Researcher: What surface does this antibody Fv cover on its target, the putative copper-exporting P-type ATPase A?

Modeller: It covers the start of a helix, the methionine- and cysteine-bearing loop leading into it, and neighbouring loops. Every structure and statement about binding here comes from computation, not experiment.

Researcher: The target sequence is MAEAKIKIEGMMCGHCQKSVTEAISSLKGVSGVEVNLKDKQATVTYDPKKTNTDAIKAAIVKAGYKA

The starting Fv is VH: QVQLQESGPGLVKPSETLSLTCTVSGGPVLVKKSLSGWIRQPPGKGLEWIGSIDDLLRPDYNPSLKSRVTISVDTSKNQFSLKMNSMTAADTAVYYCARGTVLYGEEDPSEEIFHVAYWGQGTLVTVSS VL: QSALTQPPSVSGAPGQRVAISCTGSSALLGSGTYLHWYQQLPRTAPKLLIYGNSNRPSGVPDRFSGSQSGTSASLVITGLQPEDEADYFCQSVDTNTGDDVFGTGTKVTVL

Structure prediction before any mutation:
Amino acid sequence: MAEAKIKIEGMMCGHCQKSVTEAISSLKGVSGVEVNLKDKQATVTYDPKKTNTDAIKAAIVKAGYKA
Amino acid sequence: QVQLQESGPGLVKPSETLSLTCTVSGGPVLVKKSLSGWIRQPPGKGLEWIGSIDDLLRPDYNPSLKSRVTISVDTSKNQFSLKMNSMTAADTAVYYCARGTVLYGEEDPSEEIFHVAYWGQGTLVTVSS
Amino acid sequence: QSALTQPPSVSGAPGQRVAISCTGSSALLGSGTYLHWYQQLPRTAPKLLIYGNSNRPSGVPDRFSGSQSGTSASLVITGLQPEDEADYFCQSVDTNTGDDVFGTGTKVTVL
Repeated sequence: MAEAKIKIEGMMCGHCQKSVTEAISSLKGVSGVEVNLKDKQATVTYDPKKTNTDAIKAAIVKAGYKA
Repeated sequence: QVQLQESGPGLVKPSETLSLTCTVSGGPVLVKKSLSGWIRQPPGKGLEWIGSIDDLLRPDYNPSLKSRVTISVDTSKNQFSLKMNSMTAADTAVYYCARGTVLYGEEDPSEEIFHVAYWGQGTLVTVSS
Repeated sequence: QSALTQPPSVSGAPGQRVAISCTGSSALLGSGTYLHWYQQLPRTAPKLLIYGNSNRPSGVPDRFSGSQSGTSASLVITGLQPEDEADYFCQSVDTNTGDDVFGTGTKVTVL
């Protein structure tokens, strides 16, 4: 398993956190998402054989945030 | 000067559906970095978040209420609404519409801090046969 | 389910200092989330009193202050006045679930 720390502009509330978490968790190979609302950061645990950070960032952008 | 005003019935029969509407004045109902939502307070008790909807119309509901709650927006009327099915006596409460938005930190102006900024005056909904 | 716990009531005479605690899990009171305080005067809607742990919005008197340390937060009212008689609620976001959580509420009585 690999870990990525991704800064996410616009993620400032619990609603935002849920939207981001859902978008990232829908990718195959993601096993965990931890959010820090003060730092606007998600820490993603994933299987690098199934996904990568570019795919994770693309999912966040599709959800309406900047990563 | 954004203002929020609830409208809807004050009395609902058990098992029926509550419908409330919040009219927004002084600004548009959909604003970036803002949420439109509903919070309730049973008489003499604390506040309970019901749910909210963002500027992309994505709802987020309290898990304990999710199966019977729908929040929607009508931009042509500048309103957002709450529907809550299967009302019981336990749902008797003052219902507030609310808007969450951003303030900036006093010591760090780049720090965006989300909070509930605007509240309607509240409307009492009684569930009684 | 996570909770923010407050004492049910506190009281003080005019001019005195009162403090209201708000306690909860690290997901509600940790470094990854903000805590807010709302004042609810009798038969009115709540209004924002303190945001982001300790910031005071324009129009809120400086006798109100907030702080947070560990899994505990505090709202302090100095120079207590009769108009401060109200319910006070803390609120944050649970960083595990993303859910909004209000504190259990504290009634302040001015003697």

Modeller: Numbering is sequential along each chain. Antibody residues are labelled heavy-chain or light-chain, and all others are the target's. The parent is the best design so far.

Researcher: What do heavy-chain Ser52Gly and Asp60Ser do together?

Modeller: The original serine grazes His15, while the aspartate packs against His15 and Lys18 and forms a salt bridge with the lysine. Predicted affinity is higher, making this variant the parent. Heavy-chain Ser60 hydrogen-bonds to His15, and the heavy-chain Tyr61 backbone bonds to Lys18. Smaller residues may let the loop settle against the helix, outweighing the lost bridge.

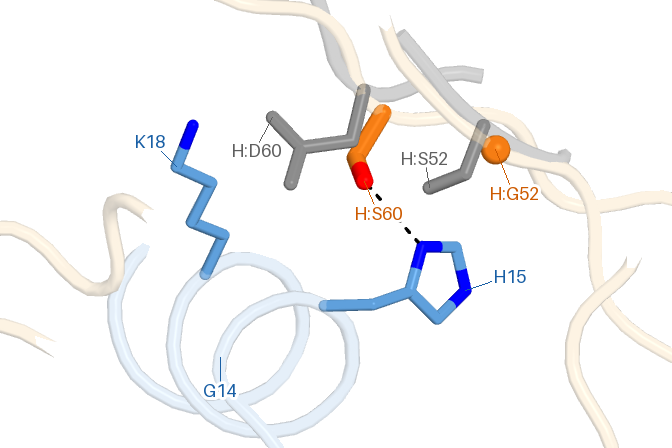
Heavy-chain Asp60Ser and Ser52Gly near His15 and Lys18, with old side chains gray, new ones orange and target residues blue. In every panel, a dashed line is a polar contact in that particular model; the discussion ignores those that don't recur across predictions.

Researcher: And light-chain Ser31Gln with Val93Ile?

Modeller: The serine skims Asn36 and Lys38, and the valine rests on Gly14 and Leu37. Predicted affinity is lower, so the parent stays. The glutamine adds no firm contact, while the isoleucine also reaches Cys13. Its extra bulk may crowd the site, though either mutation could be responsible.

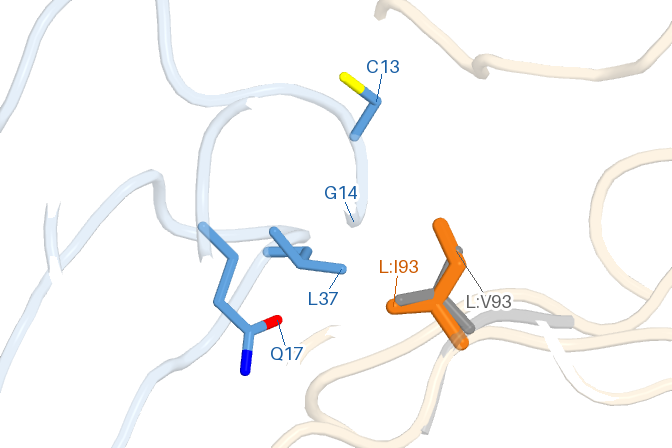
Light-chain Val93Ile beside Cys13, Gly14 and Leu37.

Researcher: What about heavy-chain Leu56Arg?

Modeller: The leucine has no lasting target contact. Predicted affinity is about the same, and the mutation is not kept. The arginine lies against Gly64, which apparently adds little.

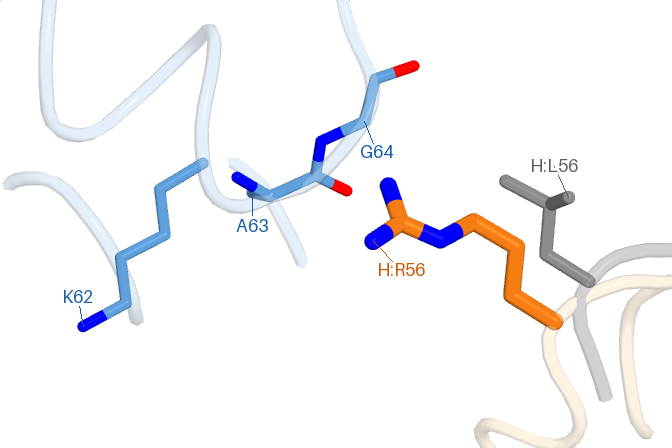
Heavy-chain Leu56Arg near Lys62, Ala63 and Gly64.

Researcher: How does heavy-chain Arg58Tyr fare with light-chain Gly98Arg?

Modeller: The original arginine hydrogen-bonds to Tyr65 and the Ala63 backbone, and through its own backbone to His15. The glycine brushes Gly14, His15, Gln17 and Lys18. Predicted affinity is far lower, with no reliable binding arrangement, so both are dropped. Tyrosine may not reproduce the arginine's bonds, or the new arginine may crowd the helix.

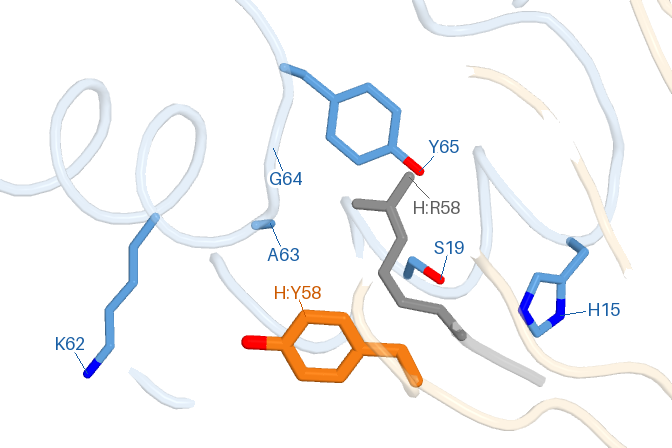
Heavy-chain Arg58Tyr near His15, Ala63 and Tyr65.

Researcher: What happens with light-chain Tyr34Phe?

Modeller: The tyrosine leans on Lys38. Predicted affinity hardly moves, and the parent stands. Phenylalanine packs there too, suggesting that the hydroxyl is dispensable.

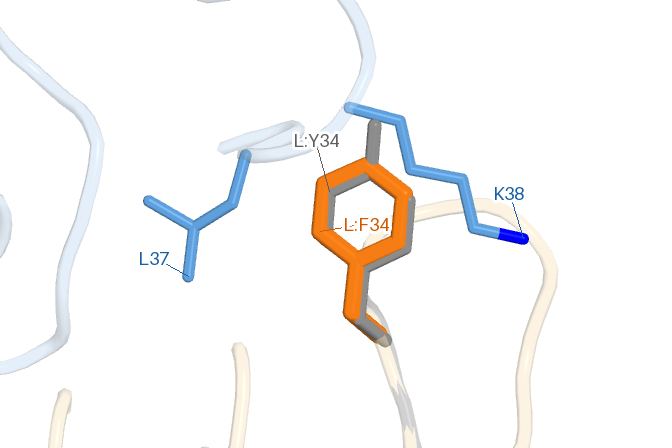
Light-chain Tyr34Phe beside Leu37 and Lys38.

Researcher: Take heavy-chain Arg58Lys and Pro59Thr with light-chain Thr33His and Asp99Glu.

Modeller: The arginine links His15, Ala63 and Tyr65, and the aspartate pairs with Lys18. The proline grazes His15, and the threonine Leu37 and Lys38. This variant has lower predicted affinity and is set aside. Glutamate keeps the salt bridge, and the light-chain Asp94 backbone gains a bond to Gln17, but the new lysine loses Tyr65. Arginine's broader hydrogen-bonding group may matter, though four simultaneous mutations leave that uncertain.

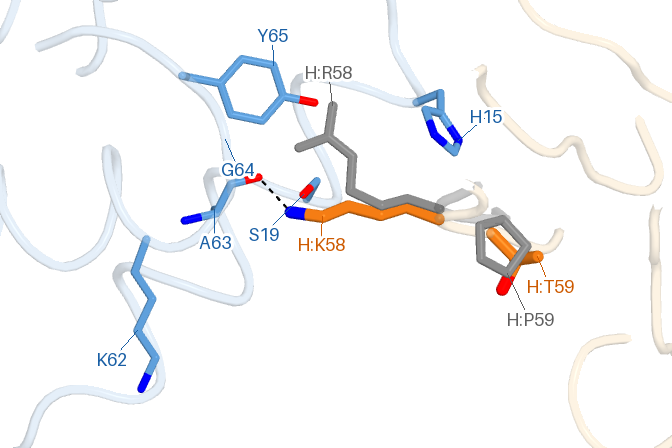
Heavy-chain Arg58Lys and Pro59Thr near His15, Ala63 and Tyr65.

Researcher: What of heavy-chain Lys33Asn and His115Ala with light-chain Gly30Asp and Tyr34Phe?

Modeller: The lysine packs on Met12, and the histidine has no stable contact. The glycine skims Lys38, and the tyrosine rests on it. Predicted affinity comes out higher, and all four are carried forward. The mutated positions keep similar contacts, while heavy-chain Glu112 now meets Met12 and Lys40. Removing a positive charge and adding a negative one may suit this lysine-bearing face, but no single mutation can be credited.

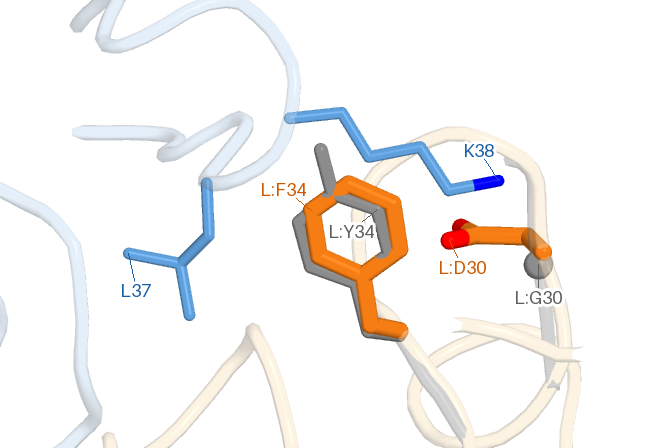
Light-chain Tyr34Phe and Gly30Asp near Leu37 and Lys38.

Researcher: Suppose heavy-chain Gly52Ser and Ser60Asp restore the original residues?

Modeller: The glycine brushes His15, and the serine hydrogen-bonds to it. The reversal gives lower predicted affinity and is not kept. The Lys18 salt bridge returns and heavy-chain Leu35 reaches Cys13, but heavy-chain Asp54, Arg58 and Tyr61 lose, respectively, a His15 bond, Tyr65 packing and a Lys18 bond. The loop's overall fit seems worth more than that charge pair.

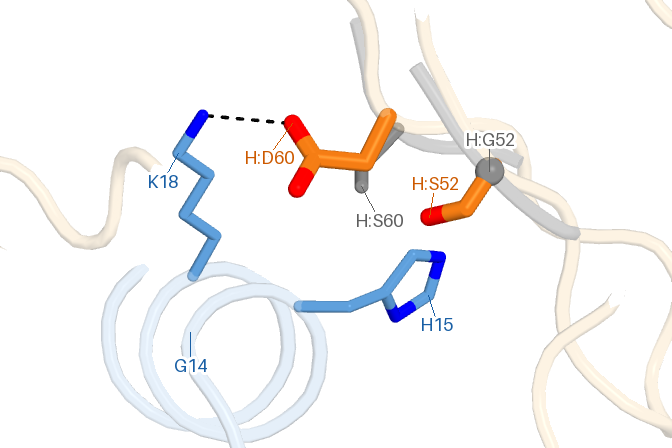
Heavy-chain Ser60Asp and Gly52Ser near His15 and Lys18.

Researcher: What about heavy-chain Phe114Tyr with light-chain Val93Asn?

Modeller: The phenylalanine covers Met12 and Cys13, and the valine Gly14 and Leu37. Predicted affinity is much lower, and the parent remains. No dependable complex emerges. Both mutations put polar groups into largely nonpolar contacts, where shedding water is probably costly.

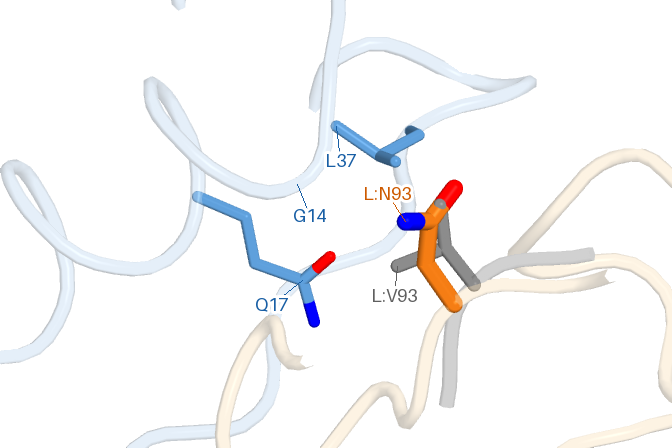
Light-chain Val93Asn near Gly14, Gln17 and Leu37.

Researcher: And heavy-chain Ala117Asp?

Modeller: This CDR-H3 alanine makes no consistent target contact. With predicted affinity essentially unchanged, it stays. The aspartate finds no partner either, probably being too distant.

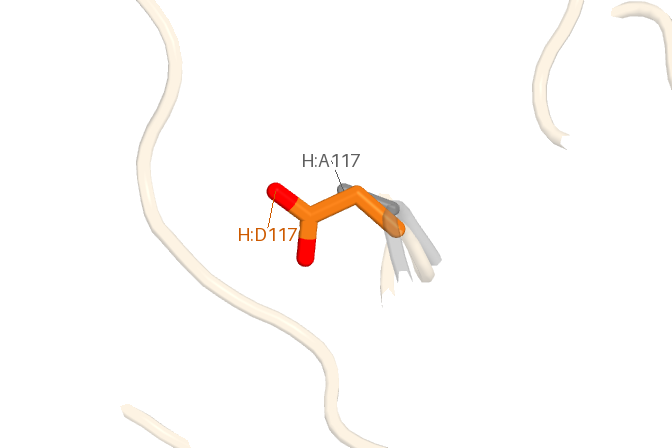
Heavy-chain Ala117Asp, with no target residue close enough to draw.

Researcher: Consider heavy-chain Tyr61Asp, Val102Ala and Phe114Leu with light-chain Gly98Lys.

Modeller: The tyrosine's backbone bonds to Lys18, the valine and phenylalanine share Met12, and the latter also covers Cys13. The glycine skirts the helix. The set is rejected, with far lower predicted affinity and no trustworthy placement. Shrinking both side chains may uncover Met12, and the added lysine may repel Lys18.

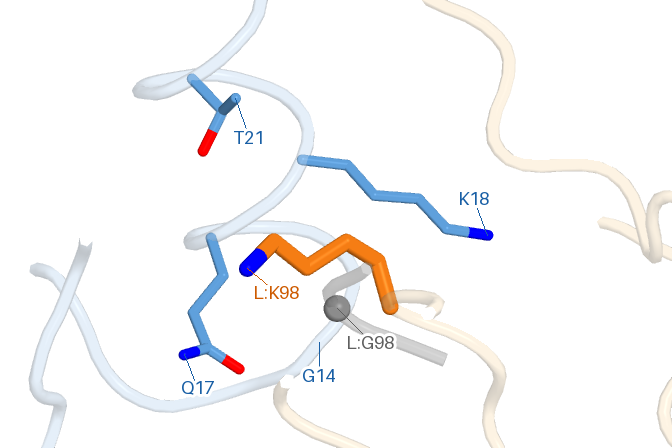
Light-chain Gly98Lys near Gly14, Gln17 and Lys18.

Researcher: How about heavy-chain Phe114Asn with light-chain Gly98Arg?

Modeller: The ring sits on Met12 and Cys13, and the glycine lies close to the helix. Predicted affinity is again much lower, leaving the parent in place. The binding mode is unresolved. Lost hydrophobic cover or a bulky positive group near Lys18 could each explain this.

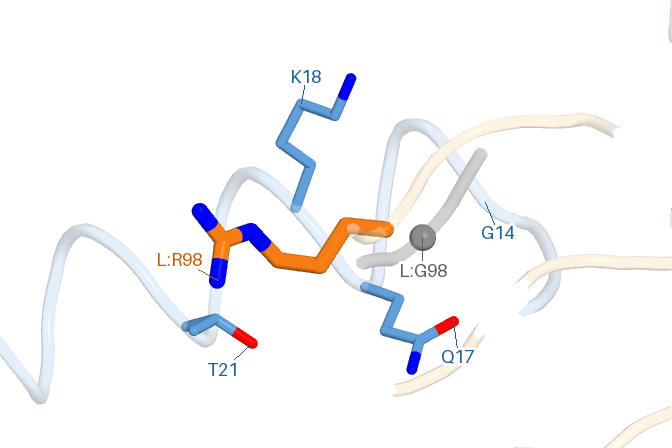
Light-chain Gly98Arg near Gly14, Gln17 and Lys18.

Researcher: What does light-chain Gly32Thr do?

Modeller: The glycine makes backbone-to-backbone hydrogen bonds with Leu37 and Lys38. Threonine gives lower predicted affinity and is dropped. It packs on Asn36 instead, while the light-chain Ser31 backbone bonds to Lys38. Branching so near the backbone may shift CDR-L1 into an arrangement that does not repay the lost bonds.

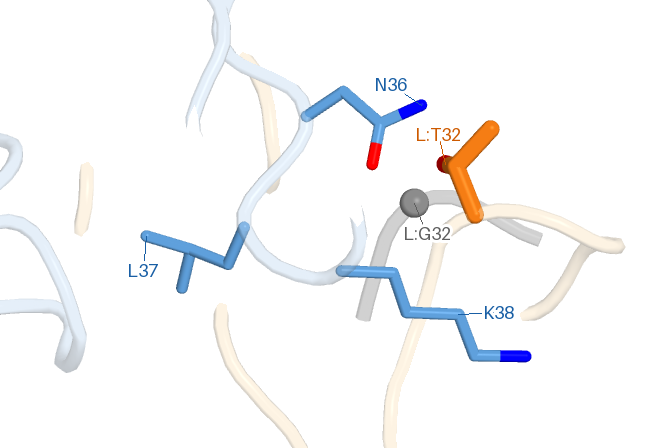
Light-chain Gly32Thr beside Asn36, Leu37 and Lys38.

Researcher: And heavy-chain Phe114Leu with light-chain Val93Ile?

Modeller: The original pair covers Met12, Cys13, Gly14 and Leu37. Far lower predicted affinity rules this variant out, and its position on the target is uncertain. Both replacements are hydrophobic, so shape probably matters as well.

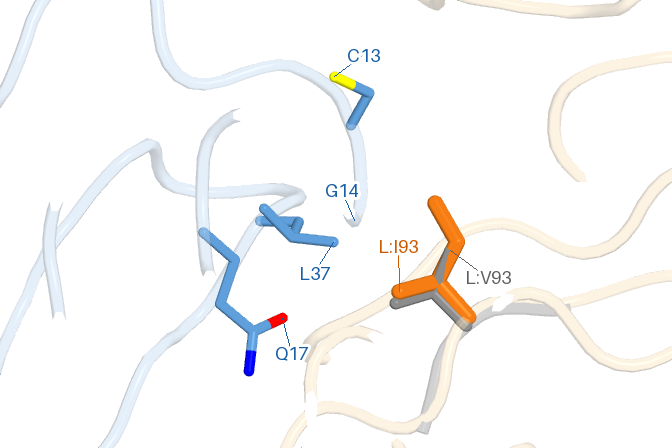
Light-chain Val93Ile near Cys13, Gly14 and Leu37.

Researcher: What about heavy-chain Asp54Gln, Tyr61Arg and Phe114Leu with light-chain Asn96Asp?

Modeller: The aspartate hydrogen-bonds to His15, the tyrosine's backbone to Lys18. The phenylalanine rests on Met12 and Cys13, and the asparagine grazes Gln17. Predicted affinity is much lower, so none is retained. With no credible complex to inspect, the cause is unclear, though losing the ring is a recurring suspect.

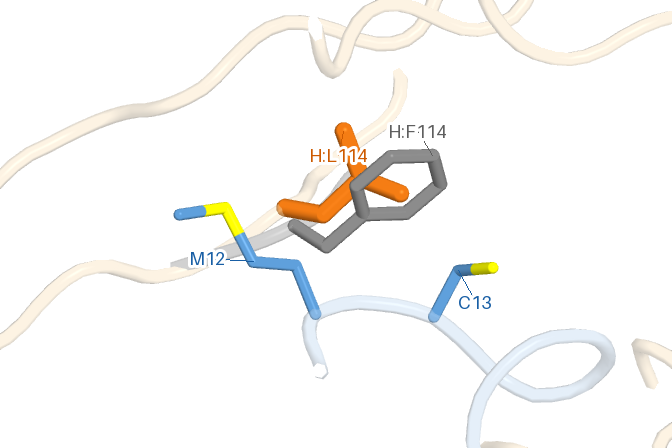
Heavy-chain Phe114Leu beside Met12 and Cys13.

Researcher: How do heavy-chain Phe114Pro and light-chain Gly32Tyr fare?

Modeller: The phenylalanine contacts Met12 and Cys13, and the glycine bonds to the Leu37 and Lys38 backbone. The parent stays, as predicted affinity is far lower. No convincing arrangement appears. Proline removes the aromatic surface and constrains CDR-H3, which could mask whatever the tyrosine does.

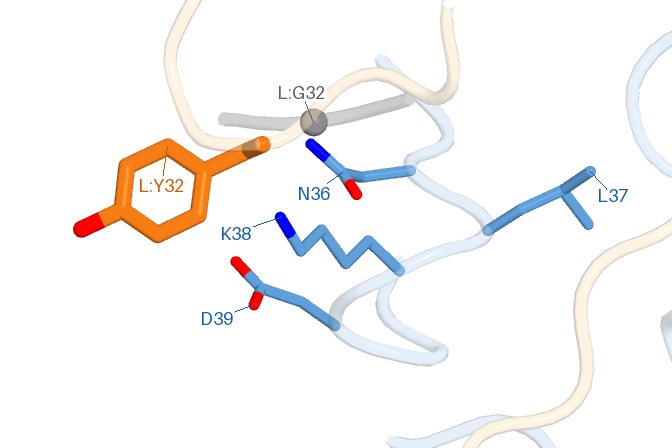
Light-chain Gly32Tyr near Asn36, Leu37, Lys38 and Asp39.

Researcher: What happens with heavy-chain Asp55Arg and Leu56Arg?

Modeller: Neither original residue holds a target contact. Together the mutations give higher predicted affinity and form the new parent. Heavy-chain Arg56 packs on Gly64 and hydrogen-bonds to the Lys62 backbone, while heavy-chain Arg58 loses its Tyr65 packing. Arginine suits exposed carbonyls at a helix end. But heavy-chain Leu56Arg alone made no difference on an earlier parent, so heavy-chain Arg55 may help indirectly, despite making no steady contact.

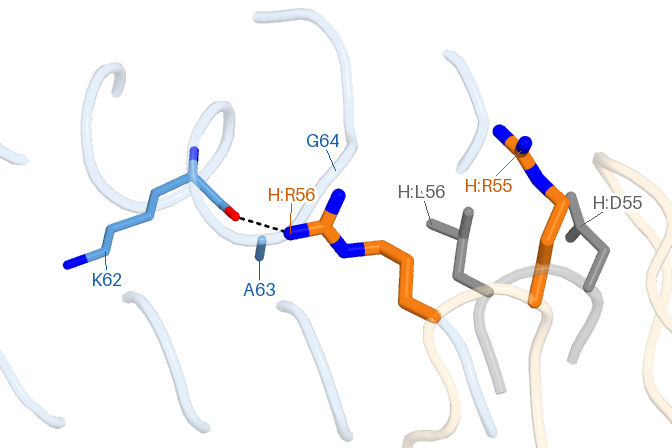
Heavy-chain Leu56Arg and Asp55Arg near Lys62, Ala63 and Gly64.

Researcher: And light-chain Gly32Leu?

Modeller: The glycine still bonds to the backbone of Leu37 and Lys38. Predicted affinity is higher, and the mutation is kept. The leucine has no steady target contact, but light-chain Asp30 and Ser31 now pack on Lys38, and heavy-chain Ser60 on Lys18. Heavy-chain Asn33, Arg56 and Glu112 lose their packing on Met12, Gly64 and Lys40, respectively. Leucine may favor a better loop arrangement than threonine does, though the contacts do not show why.

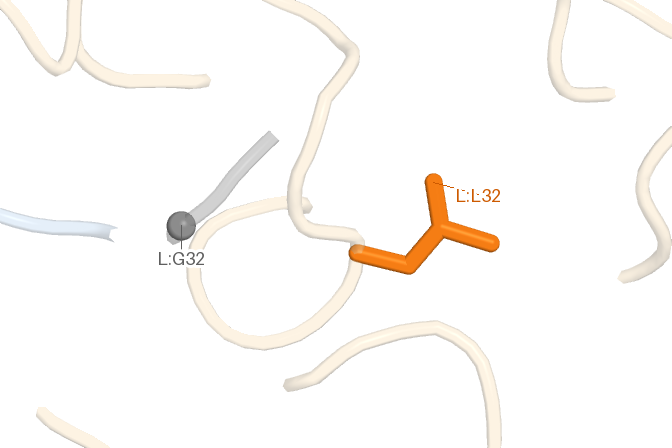
Light-chain Gly32Leu, with the old binder overlaid on the new pose and no target residue close enough to draw.

Researcher: Which design is best overall?

Modeller: That last variant, with far higher predicted affinity than the start and a confidently modelled interface. It carries heavy-chain Lys33Asn, Ser52Gly, Asp55Arg, Leu56Arg, Asp60Ser and His115Ala, plus light-chain Gly30Asp, Gly32Leu and Tyr34Phe.

Its sequence is VH: QVQLQESGPGLVKPSETLSLTCTVSGGPVLVKNSLSGWIRQPPGKGLEWIGGIDRRLRPSYNPSLKSRVTISVDTSKNQFSLKMNSMTAADTAVYYCARGTVLYGEEDPSEEIFAVAYWGQGTLVTVSS VL: QSALTQPPSVSGAPGQRVAISCTGSSALLDSLTFLHWYQQLPRTAPKLLIYGNSNRPSGVPDRFSGSQSGTSASLVITGLQPEDEADYFCQSVDTNTGDDVFGTGTKVTVL

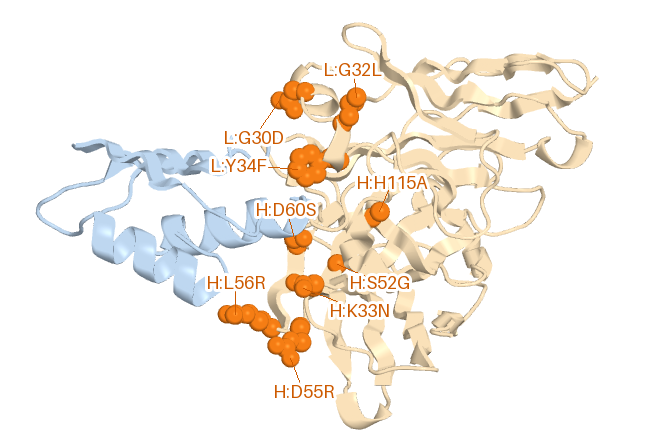
The whole final complex, with the target pale blue, the binder pale orange and side chains that differ from the start as orange spheres.

Researcher: So what does this target want from a binder?

Modeller: The predictions favor hydrophobic cover over Met12, Cys13 and Leu37, supplied by heavy-chain Phe114 and Val102 and light-chain Val93 and Phe34. At His15 they favor short hydrogen-bonding side chains, heavy-chain Asp54 and Ser60, with heavy-chain Gly52 nearby. Heavy-chain Arg56 and Arg58 bond to the Lys62 and Ala63 backbone, and light-chain Asp99 supplies the negative charge for Lys18. Light-chain Asp30, Ser31, Thr95 and Asn96 hold the stretch from Asn36 to Lys38, with light-chain Leu32 apparently helping indirectly.

They disfavor replacing heavy-chain Phe114 or Arg58 or light-chain Val93, and putting a long positive side chain at light-chain Gly98, although these were only tested alongside other mutations. Light-chain Thr32 is disfavored on its own, and the modelled fit of CDR-H2 against the helix appears more valuable than a second salt bridge to Lys18.